# Fitting a nanobody to a rhodanese domain, one mutant at a time

A tryptophan, with its broad double ring, sat in a surface loop of the target, a rhodanese domain-containing protein from Undibacterium. It shared the site with small greasy side chains, a few polar and charged ones, and a second tryptophan in a helix. The binder was a 125-residue nanobody. Every structure here, and the effect of every mutation, was computed rather than measured.

Target sequence: MEHMNQTEQTEQTKQIVSVAEFMRELSSANPPAVIDVRRRPAFEADSLQVVGAVWLDPEQVTNWAPALTQQQNVVVYCIKGHEVGINCASALNEAGIAARYLEGGLEAYKQAGGMLARRAG

Starting nanobody: QVQLVESGGGVVQTGDSLMLSCTVSGHIFNNHLVGWFRQTPRKQREFVAAILPTIGLIIYGNSVKGRFTVSRDNAKNMVYLRMNSLKPEDTAVYFCAVIRFDSGRNPRESDVDYWGQGTQVTVSS

Predicted structure:
């Protein structure tokens, strides 16, 4: 068996991470940098974030993505793990930053019992 | 409550380097920068540089890019401003600050939730 599983995993997971794996990584010695990329109305409507996350406006991704050039392991998330998260992860990778998006987004993370923090108001 | 204590100010000569330190106590939310503003007597406080603690994103004010760097020691809850190639125009009171971050605009004085007491930096010619 040549590296088919590794190649398939690399192609399929190059930009995606499951909630289970993400939660394990958050508890590791070198956790990913976590970026909340919900659009501003959704971010403002829900003050809960993944513990350790920083909100960066997805409409400004072309401005902030290059400023993260020293990051080696980034996970972005939006509400459900759809277009916004995928687009932000792609923009980061185009800027040379290894980035993945969280499968199922904040919703799946909450359902799995992931640790949350309430942002200041 | 958040407390900020600066140290490291003083008198130096043009071309010298100087490092300022800020000890941060209390809880800082993830969307807050920790960083530096400076003020001369005739001006509002000017943004100098700041870092987002969790992801290490660093933002520099226009007048200091390339000469100053910001870093953080998470274990000591400290943020540093290393100032290189100092000029007389860098003479100011430097304030540590906790700043609400909005990725759509540059930090400004109205975004600051907590200020330090300030430390004087004087650059002689």
């Amino acid at each position: 068996m040549e590296h088919m599983n590794q190649t398939e995993q690399t192609e399929q997971t190059k930009q995606i991470v499951s909630v289970a794996e993400f939660m394990r990584e958050l508890s590791s010695a070198n956790p990913p940098a976590v970026i909340d990329v919900r659009r501003r109305p959704a971010f403002e409507a829900d003050s809960l974030q993944v513990v350790g996350a920083v909100w960066l406006d997805p409409e400004q991704v072309t401005n902030w993505a290059p400023a993260l050039t020293q990051q080696q392991n980034v996970v972005v998330y939006c509400i459900k793990g759809h277009e916004v998260g995928i687009n932000c992860a792609s923009a980061l990778n185009e800027a040379g930053i290894a980035a993945r998006y969280l499968e199922g987004g904040l919703e799946a993370y909450k359902q799995a019992g992931g640790m949350l923090a309430r942002r200041a108001g | 409550q958040v407390q900020l204590v600066e140290s490291g100010g003083g008198v130096v000569q043009t071309g010298d380097s100087l490092m300022l330190s800020c000890t941060v106590s209390g809880h800082i939310f993830n969307n807050h920068l920790v960083g530096w503003f400076r003020q001369t007597p005739r001006k509002q406080r000017e943004f100098v540089a700041a870092i987002l603690p969790t992801i290490g994103l660093i933002i520099y004010g226009n007048s200091v890019k390339g000469r100053f760097t910001v870093s953080r020691d998470n274990a000591k809850n400290m943020v540093y401003l290393r100032m290189n190639s100092l000029k007389p125009e860098d003479t100011a009171v430097y304030f540590c600050a906790v700043i609400r971050f909005d990725s759509g605009r540059n930090p400004r004085e109205s975004d600051v939730d907590y200020w330090g007491q300030g430390t004087q930096v004087t650059v002689s010619s």

Numbering runs sequentially along each chain, not by an antibody scheme. Mutations always belong to the binder, and target residues are marked as such.

At the start, the binder's CDR1 loop touched target A53, V54 and A120. In CDR2, I55 and L57 lay against a hydrophobic patch including target A33, V54, L56, A67 and L68. In CDR3, F101 and S103 met target L56, and D102 formed a salt bridge with target R40. Each mutant was built on and compared with the reference, the best design so far.

## N30->K, L57->Y and D102->Q

After N30->K, L57->Y and D102->Q, predicted affinity was far lower. N30 had hydrogen-bonded to the backbone of target A53, L57 had sat on the hydrophobic patch, and D102 had paired with target R40. The mutant had no reliable placement on the target, so the blame could not be divided, and the starting design remained the reference.

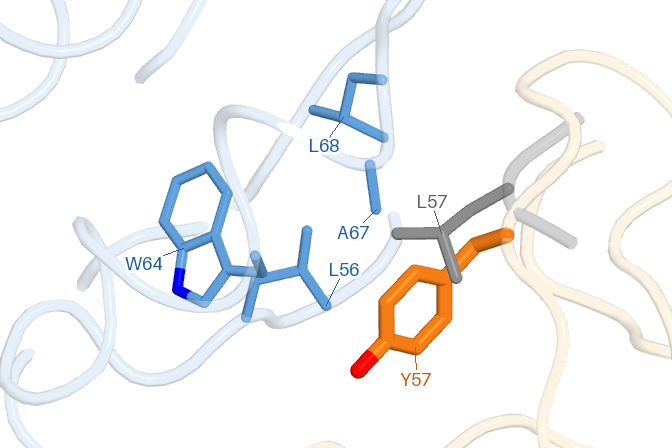
L57->Y near target L56, W64, A67 and L68, with the old side chain gray, the new one orange and target residues blue. These views use one predicted model apiece and draw its polar contacts as dashes; only those that persist from model to model count as bonds in the text.

## N31->Q and I58->T

Grafting N31->Q and I58->T onto the reference greatly improved its predicted grip. Neither position had held a steady contact. Q31 now lay against target W55 and hydrogen-bonded to its backbone, while T58 grazed target A67. Glutamine's extra methylene plausibly gave the amide the reach it needed, though the mutations were not tested separately. Both were carried forward.

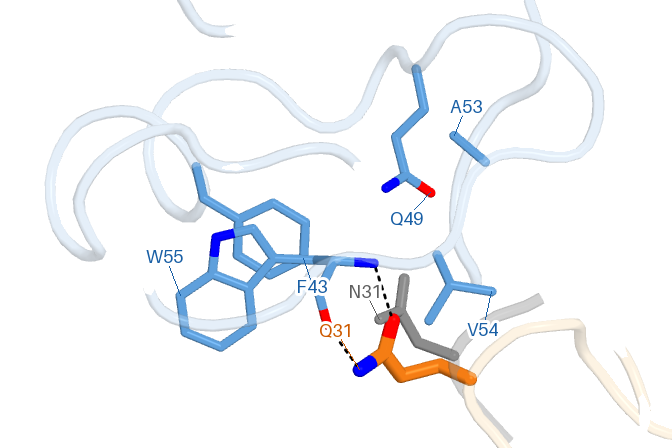
N31->Q beside target A53, V54 and W55.

## F29->Y, N30->L and G56->R

Against the new reference, F29->Y, N30->L and G56->R came out worse in the prediction. Y29 and L30 kept their predecessors' contacts with target A120 and G52. R56 leaned on target Q70 and Q71 and made a backbone hydrogen bond with the latter. Neighboring I55 gained target I35 but lost V54 and its own bond to Q71, suggesting that the bulky arginine had nudged the loop.

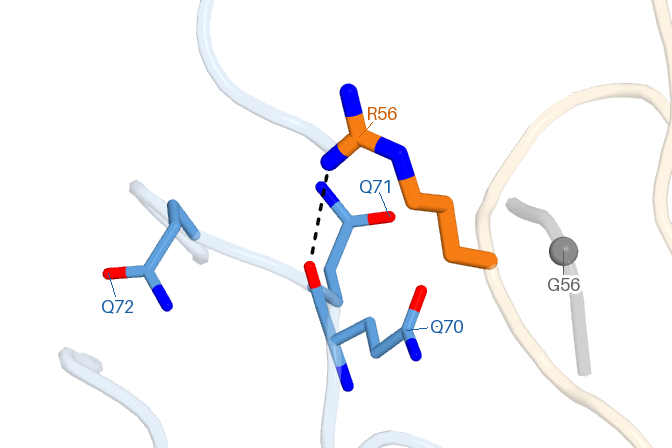
G56->R beside target Q70, Q71 and Q72.

## G56->R and F101->I

Should the binder carry G56->R and F101->I, the prediction ran, its affinity would fall. R56 made backbone hydrogen bonds with target T69 and Q71, and again I55 lost its bond to Q71. I101 only brushed target L56, where the larger phenylalanine had rested. Either loss might have outweighed the new bonds.

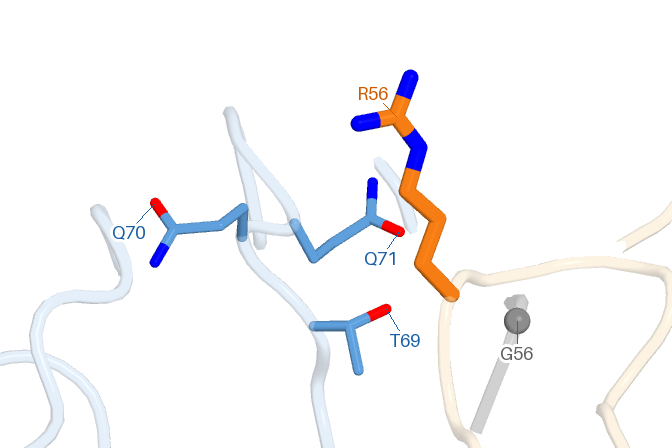
G56->R near target T69, Q70 and Q71.

## N30->L, T54->V and L57->H

N30->L, T54->V and L57->H appeared to impair predicted binding severely. The old residues had met target G52, V54 and the hydrophobic patch, respectively, but the mutant found no convincing pose. Polar histidine seemed a poor substitute for leucine against target L56, A67 and L68, although there were no new contacts to confirm that.

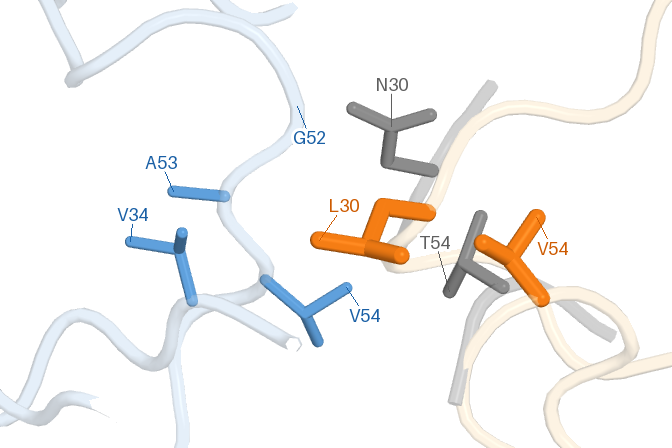
N30->L and T54->V, laid onto the reference's pose, near target G52, A53 and V54.

## T54->Y and L57->F

After T54->Y and L57->F, the modelled affinity was lower. Y54 only skimmed target V54, as threonine had. F57 kept target A67 and L68 but traded L56 for W64, while the binder's L52 and I55 lost packing on target V54 and L68, respectively. The rings may have been too bulky for CDR2 to lie flush.

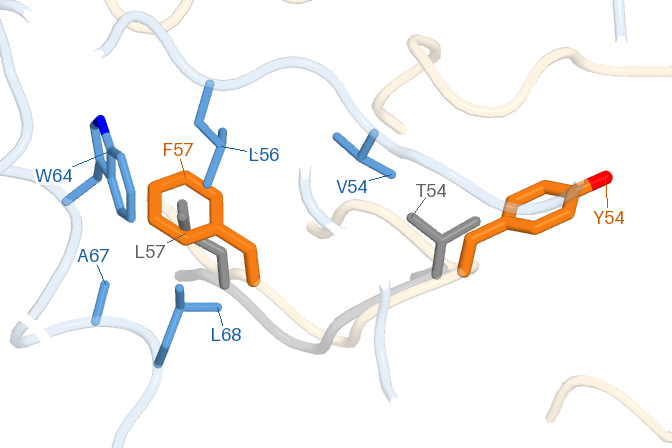
L57->F and T54->Y among target V54, L56, W64, A67 and L68.

## T58->I and D102->G

Grafting T58->I and D102->G onto the reference sharply loosened its predicted grip. The restored I58 made only glancing contact with target A67 and Q70. Glycine erased the salt bridge to target R40, and the binder's S103 slipped off target L56. Losing the charge while making CDR3 more flexible was a plausible cause, though I58 could have contributed.

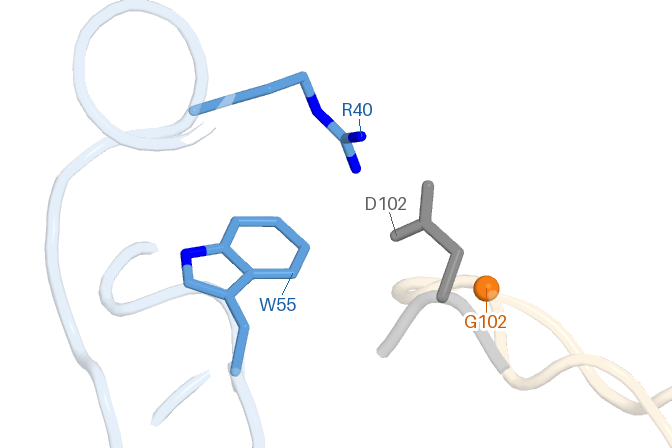
D102->G near target R40 and W55.

## F29->K and Q31->N

Set against the reference, F29->K with Q31->N was computed to be worse. Lysine gave up the contact that phenylalanine had made with target A120. The shorter N31 lost both the packing and the hydrogen bond at target W55, merely brushing target V54. That fitted the idea that position 31 needed glutamine's length.

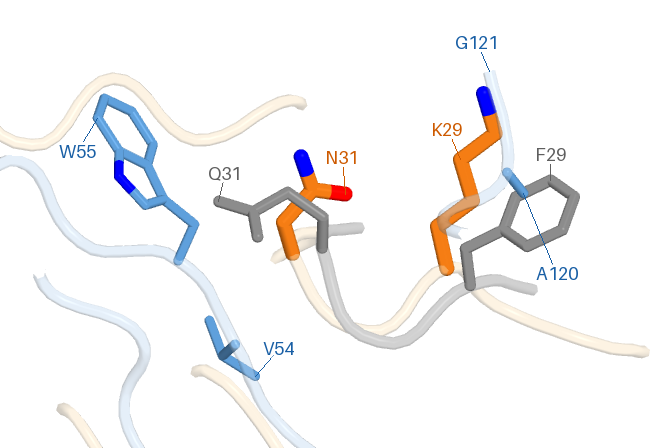
Q31->N and F29->K near target V54, W55, A120 and G121.

## F101->I, D102->V and G104->I

With F101->I, D102->V and G104->I in the binder, affinity was expected to fall steeply. No dependable pose emerged. The mutations removed the ring on target L56 and the charge facing target R40, and put bulk where glycine had skimmed target R40 and Q60. So many stiff, beta-branched residues may also have distorted CDR3.

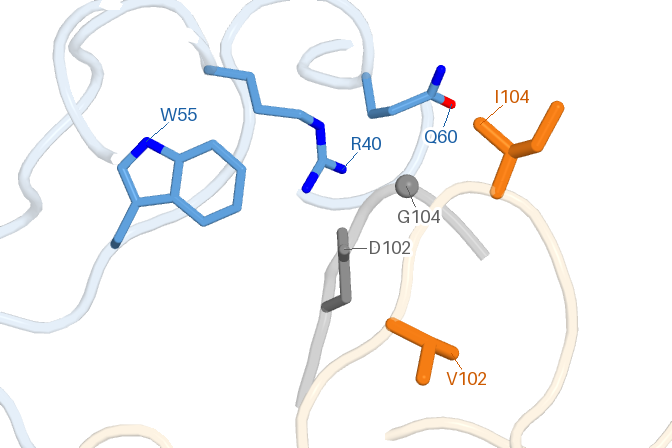
G104->I and D102->V, laid onto the reference's pose, near target R40, W55 and Q60.

## D102->R and G104->S

D102->R and G104->S appeared to impair binding in the model. Aspartate had paired with target R40, albeit close to the like charge of target D57. Arginine found no steady partner, perhaps repelled by R40. S104 gained packing on target Q60, but the binder's S103 lost target L56.

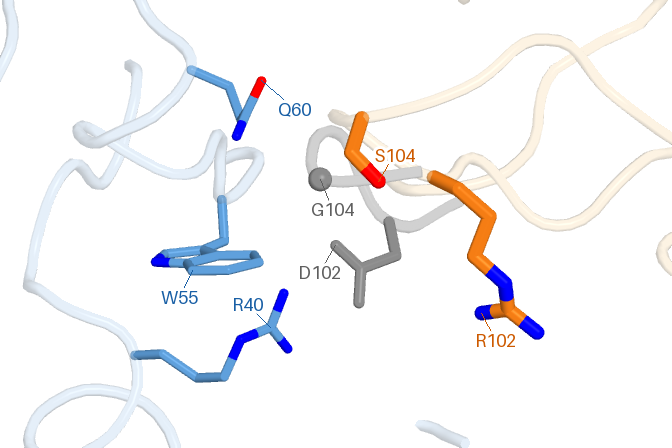
G104->S and D102->R near target R40, W55 and Q60.

## T54->N and S103->D

After T54->N and S103->D, computed affinity was much lower. The pose shifted, and N54 touched target G52 and V54 only lightly. S103 had rested on target L56 and hydrogen-bonded to the backbone of target D57, whereas D103 just grazed target R40 and Q60. A second negative charge beside the binder's D102, so near target D57, was probably unwelcome.

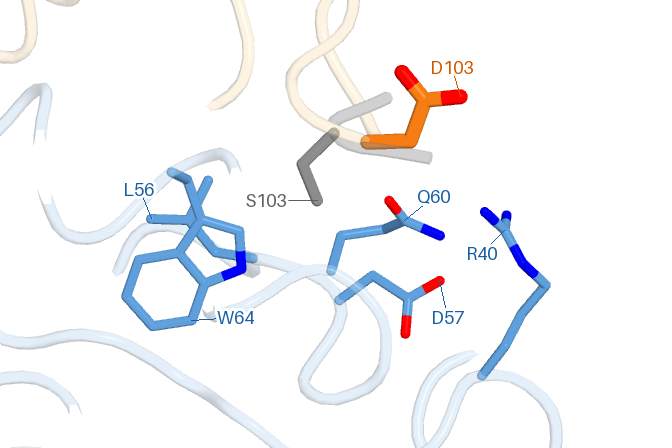
S103->D among target R40, L56, D57, Q60 and W64.

## F29->D, L52->F and L57->Y

Adding F29->D, L52->F and L57->Y loosened the reference's predicted grip. D29 stayed on target A120 and gained a hydrogen bond to its backbone, and F52 kept leucine's contact with target V54. Y57, like F57 earlier, swapped target L56 for W64, and the binder's S103 lost that same leucine. Reduced cover of target L56 may have been the cost.

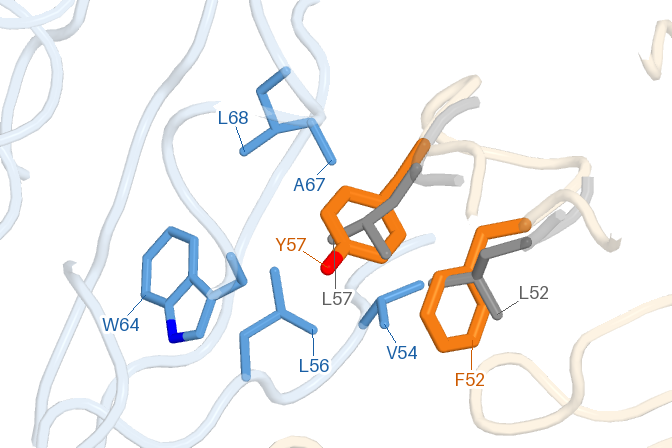
L57->Y and L52->F among target V54, L56, W64, A67 and L68.

## S103->N and R105->F

Compared with the reference, S103->N and R105->F gave better predicted binding. N103 kept serine's contacts and added both packing on target W55 and a hydrogen bond to its backbone, as suits an amide that can donate and accept. F105 settled against target N63 and W64, where arginine had made no steady contact. The binder's I55 also gained target A33, I35 and L56. Together these apparently outweighed losing the salt bridge from D102 to target R40, and the mutant became the reference.

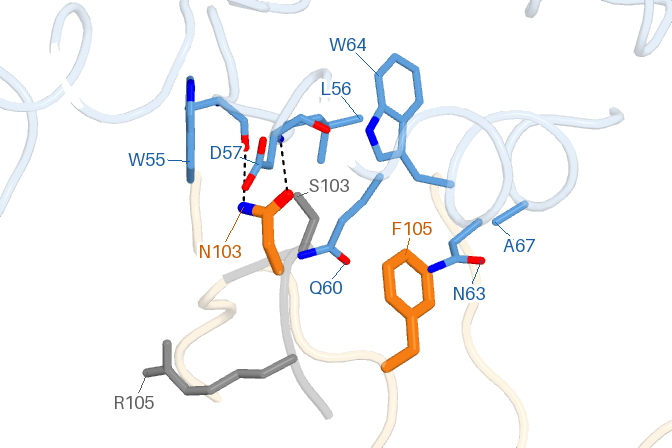
S103->N and R105->F along target W55, L56, D57, N63 and W64.

## L52->N, P53->R and R108->K

Should the binder carry L52->N, P53->R and R108->K, its affinity was predicted to rise. N52 sat against target V54, which leucine by then only brushed. Positions 53 and 108 had no steady contact before or after. Elsewhere, D102 regained its salt bridge to target R40 and added a backbone hydrogen bond, L57 moved from target L56 to W64, and N30 lost its bond to target A53. Much of the effect seemed indirect, perhaps through loop shape. All three mutations joined the reference.

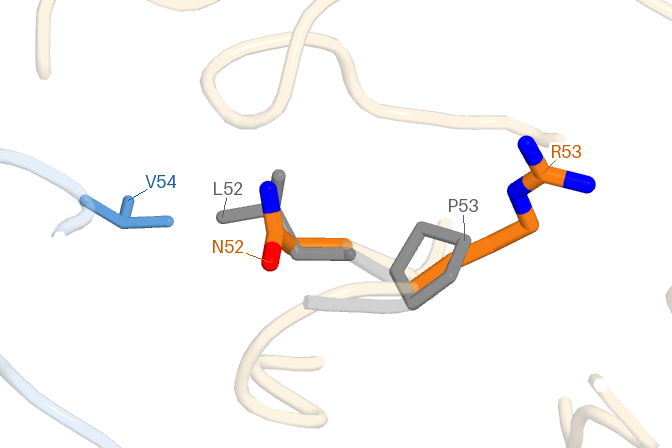
L52->N and P53->R near target V54.

## G56->S, T58->K and F101->Y

G56->S, T58->K and F101->Y appeared to impair modelled binding badly. Y101 still lay on target L56, but K58 lost the backbone-to-backbone hydrogen bond that T58 by now made with target A67. S56 bonded to target Q71 while I55 let go of it, echoing the arginine mutants. N52 and L57 also lost target V54 and W64, respectively, hinting that CDR2 had been unseated.

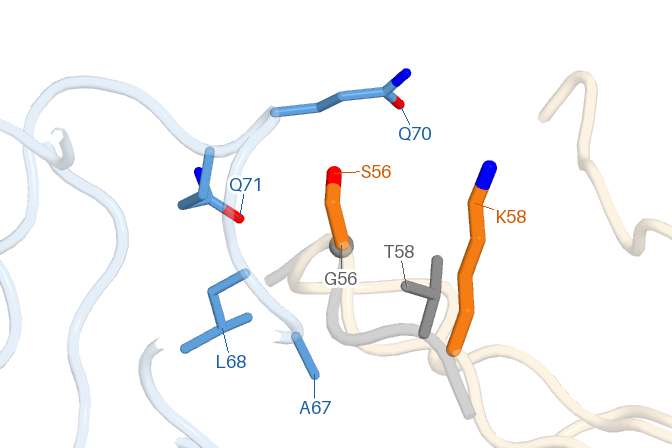
G56->S and T58->K beside target A67, L68, Q70 and Q71.

## T58->V, N103->G and F105->E

After T58->V, N103->G and F105->E, predicted affinity was about the same. V58 kept the backbone bond to target A67. G103 gave up asparagine's hold on target W55, L56 and D57 for a backbone hydrogen bond with target N63, which E105 only skimmed. The binder's D102 picked up packing on target W55 and a backbone bond with target D57, possibly compensating. The reference stood.

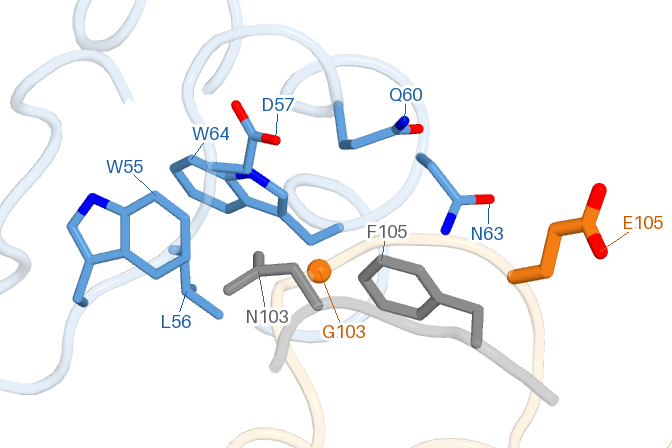
N103->G and F105->E near target W55, L56, D57, Q60, N63 and W64.

## N52->S and T58->I

Grafting N52->S and T58->I onto the reference weakened its computed grip. I58 preserved the backbone bond to target A67, but the shorter S52 no longer reached target V54. The binder's T54 also left that valine and bonded to the backbone of target G52, while L57 lost target W64. Poorer packing along CDR2 was a likely cause.

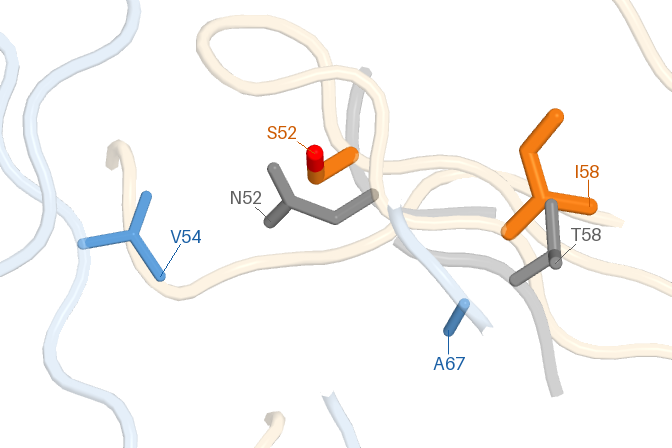
T58->I and N52->S near target V54 and A67.

## T58->V and N103->G

Measured against the same reference in the prediction, T58->V with N103->G was far worse. V58 again kept its backbone bond, but G103 only grazed target W55 and Q60, and this time D102 did not step in. The mutant differed from the earlier G103 design only in keeping F105, so glutamate was clearly favored over phenylalanine in this background. It may have let CDR3 rearrange once the asparagine was gone.

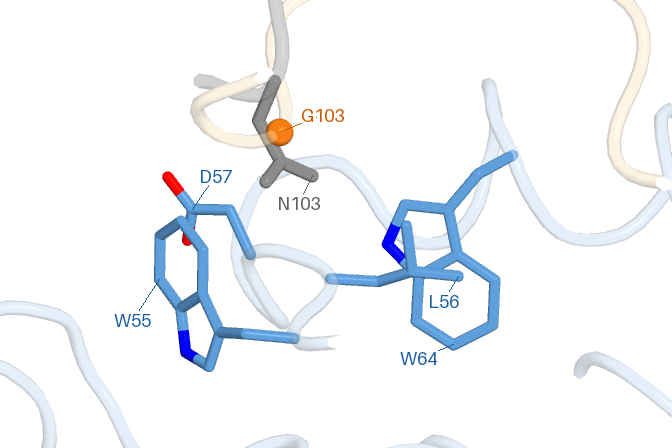
N103->G beside target W55, L56, D57 and W64.

## The best design

The best design carried N31->Q, L52->N, P53->R, I58->T, S103->N, R105->F and R108->K. It was predicted to bind far better than the start, with a confidently modelled interface.

Final sequence: QVQLVESGGGVVQTGDSLMLSCTVSGHIFNQHLVGWFRQTPRKQREFVAAINRTIGLTIYGNSVKGRFTVSRDNAKNMVYLRMNSLKPEDTAVYFCAVIRFDNGFNPKESDVDYWGQGTQVTVSS

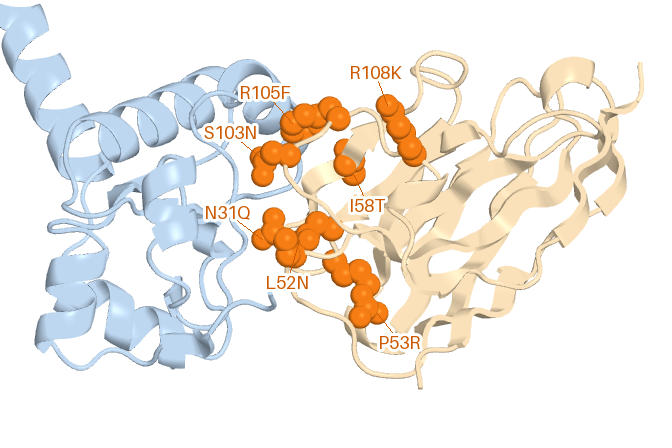
The whole final complex, with the target pale blue, the binder pale orange and side chains that differ from the start as orange spheres.

## What this target wanted

Since mutations came in groups, most preferences were inferences. The predictions favored neutral amides along the target's W55 to D57 stretch: glutamine at binder position 31 and asparagine at 103, each packing on target W55 and hydrogen-bonding to its backbone.

On the hydrophobic patch, they favored aliphatic side chains. I55, never mutated, spanned target A33, I35, V54, L56 and L68, while L57 covered target W64, A67 and L68. Glycine between them appeared to preserve the bond from I55 to target Q71. N52 and T54 lay on target V54, and T58 met the backbone of target A67.

Around this core, the predictions favored phenylalanine at 29 and 101, against target A120 and L56, and aspartate at 102 facing target R40, although one improvement came without that salt bridge. F105 suited target Q60, N63 and W64 alongside N103, but was not the better choice in every background.

The changes to avoid, on these predictions, were rings at 57, side chains at 56, shortening 31, removing the acid at 102 and adding one at 103. A new contact was no guarantee of a gain, especially when a neighbor lost its own.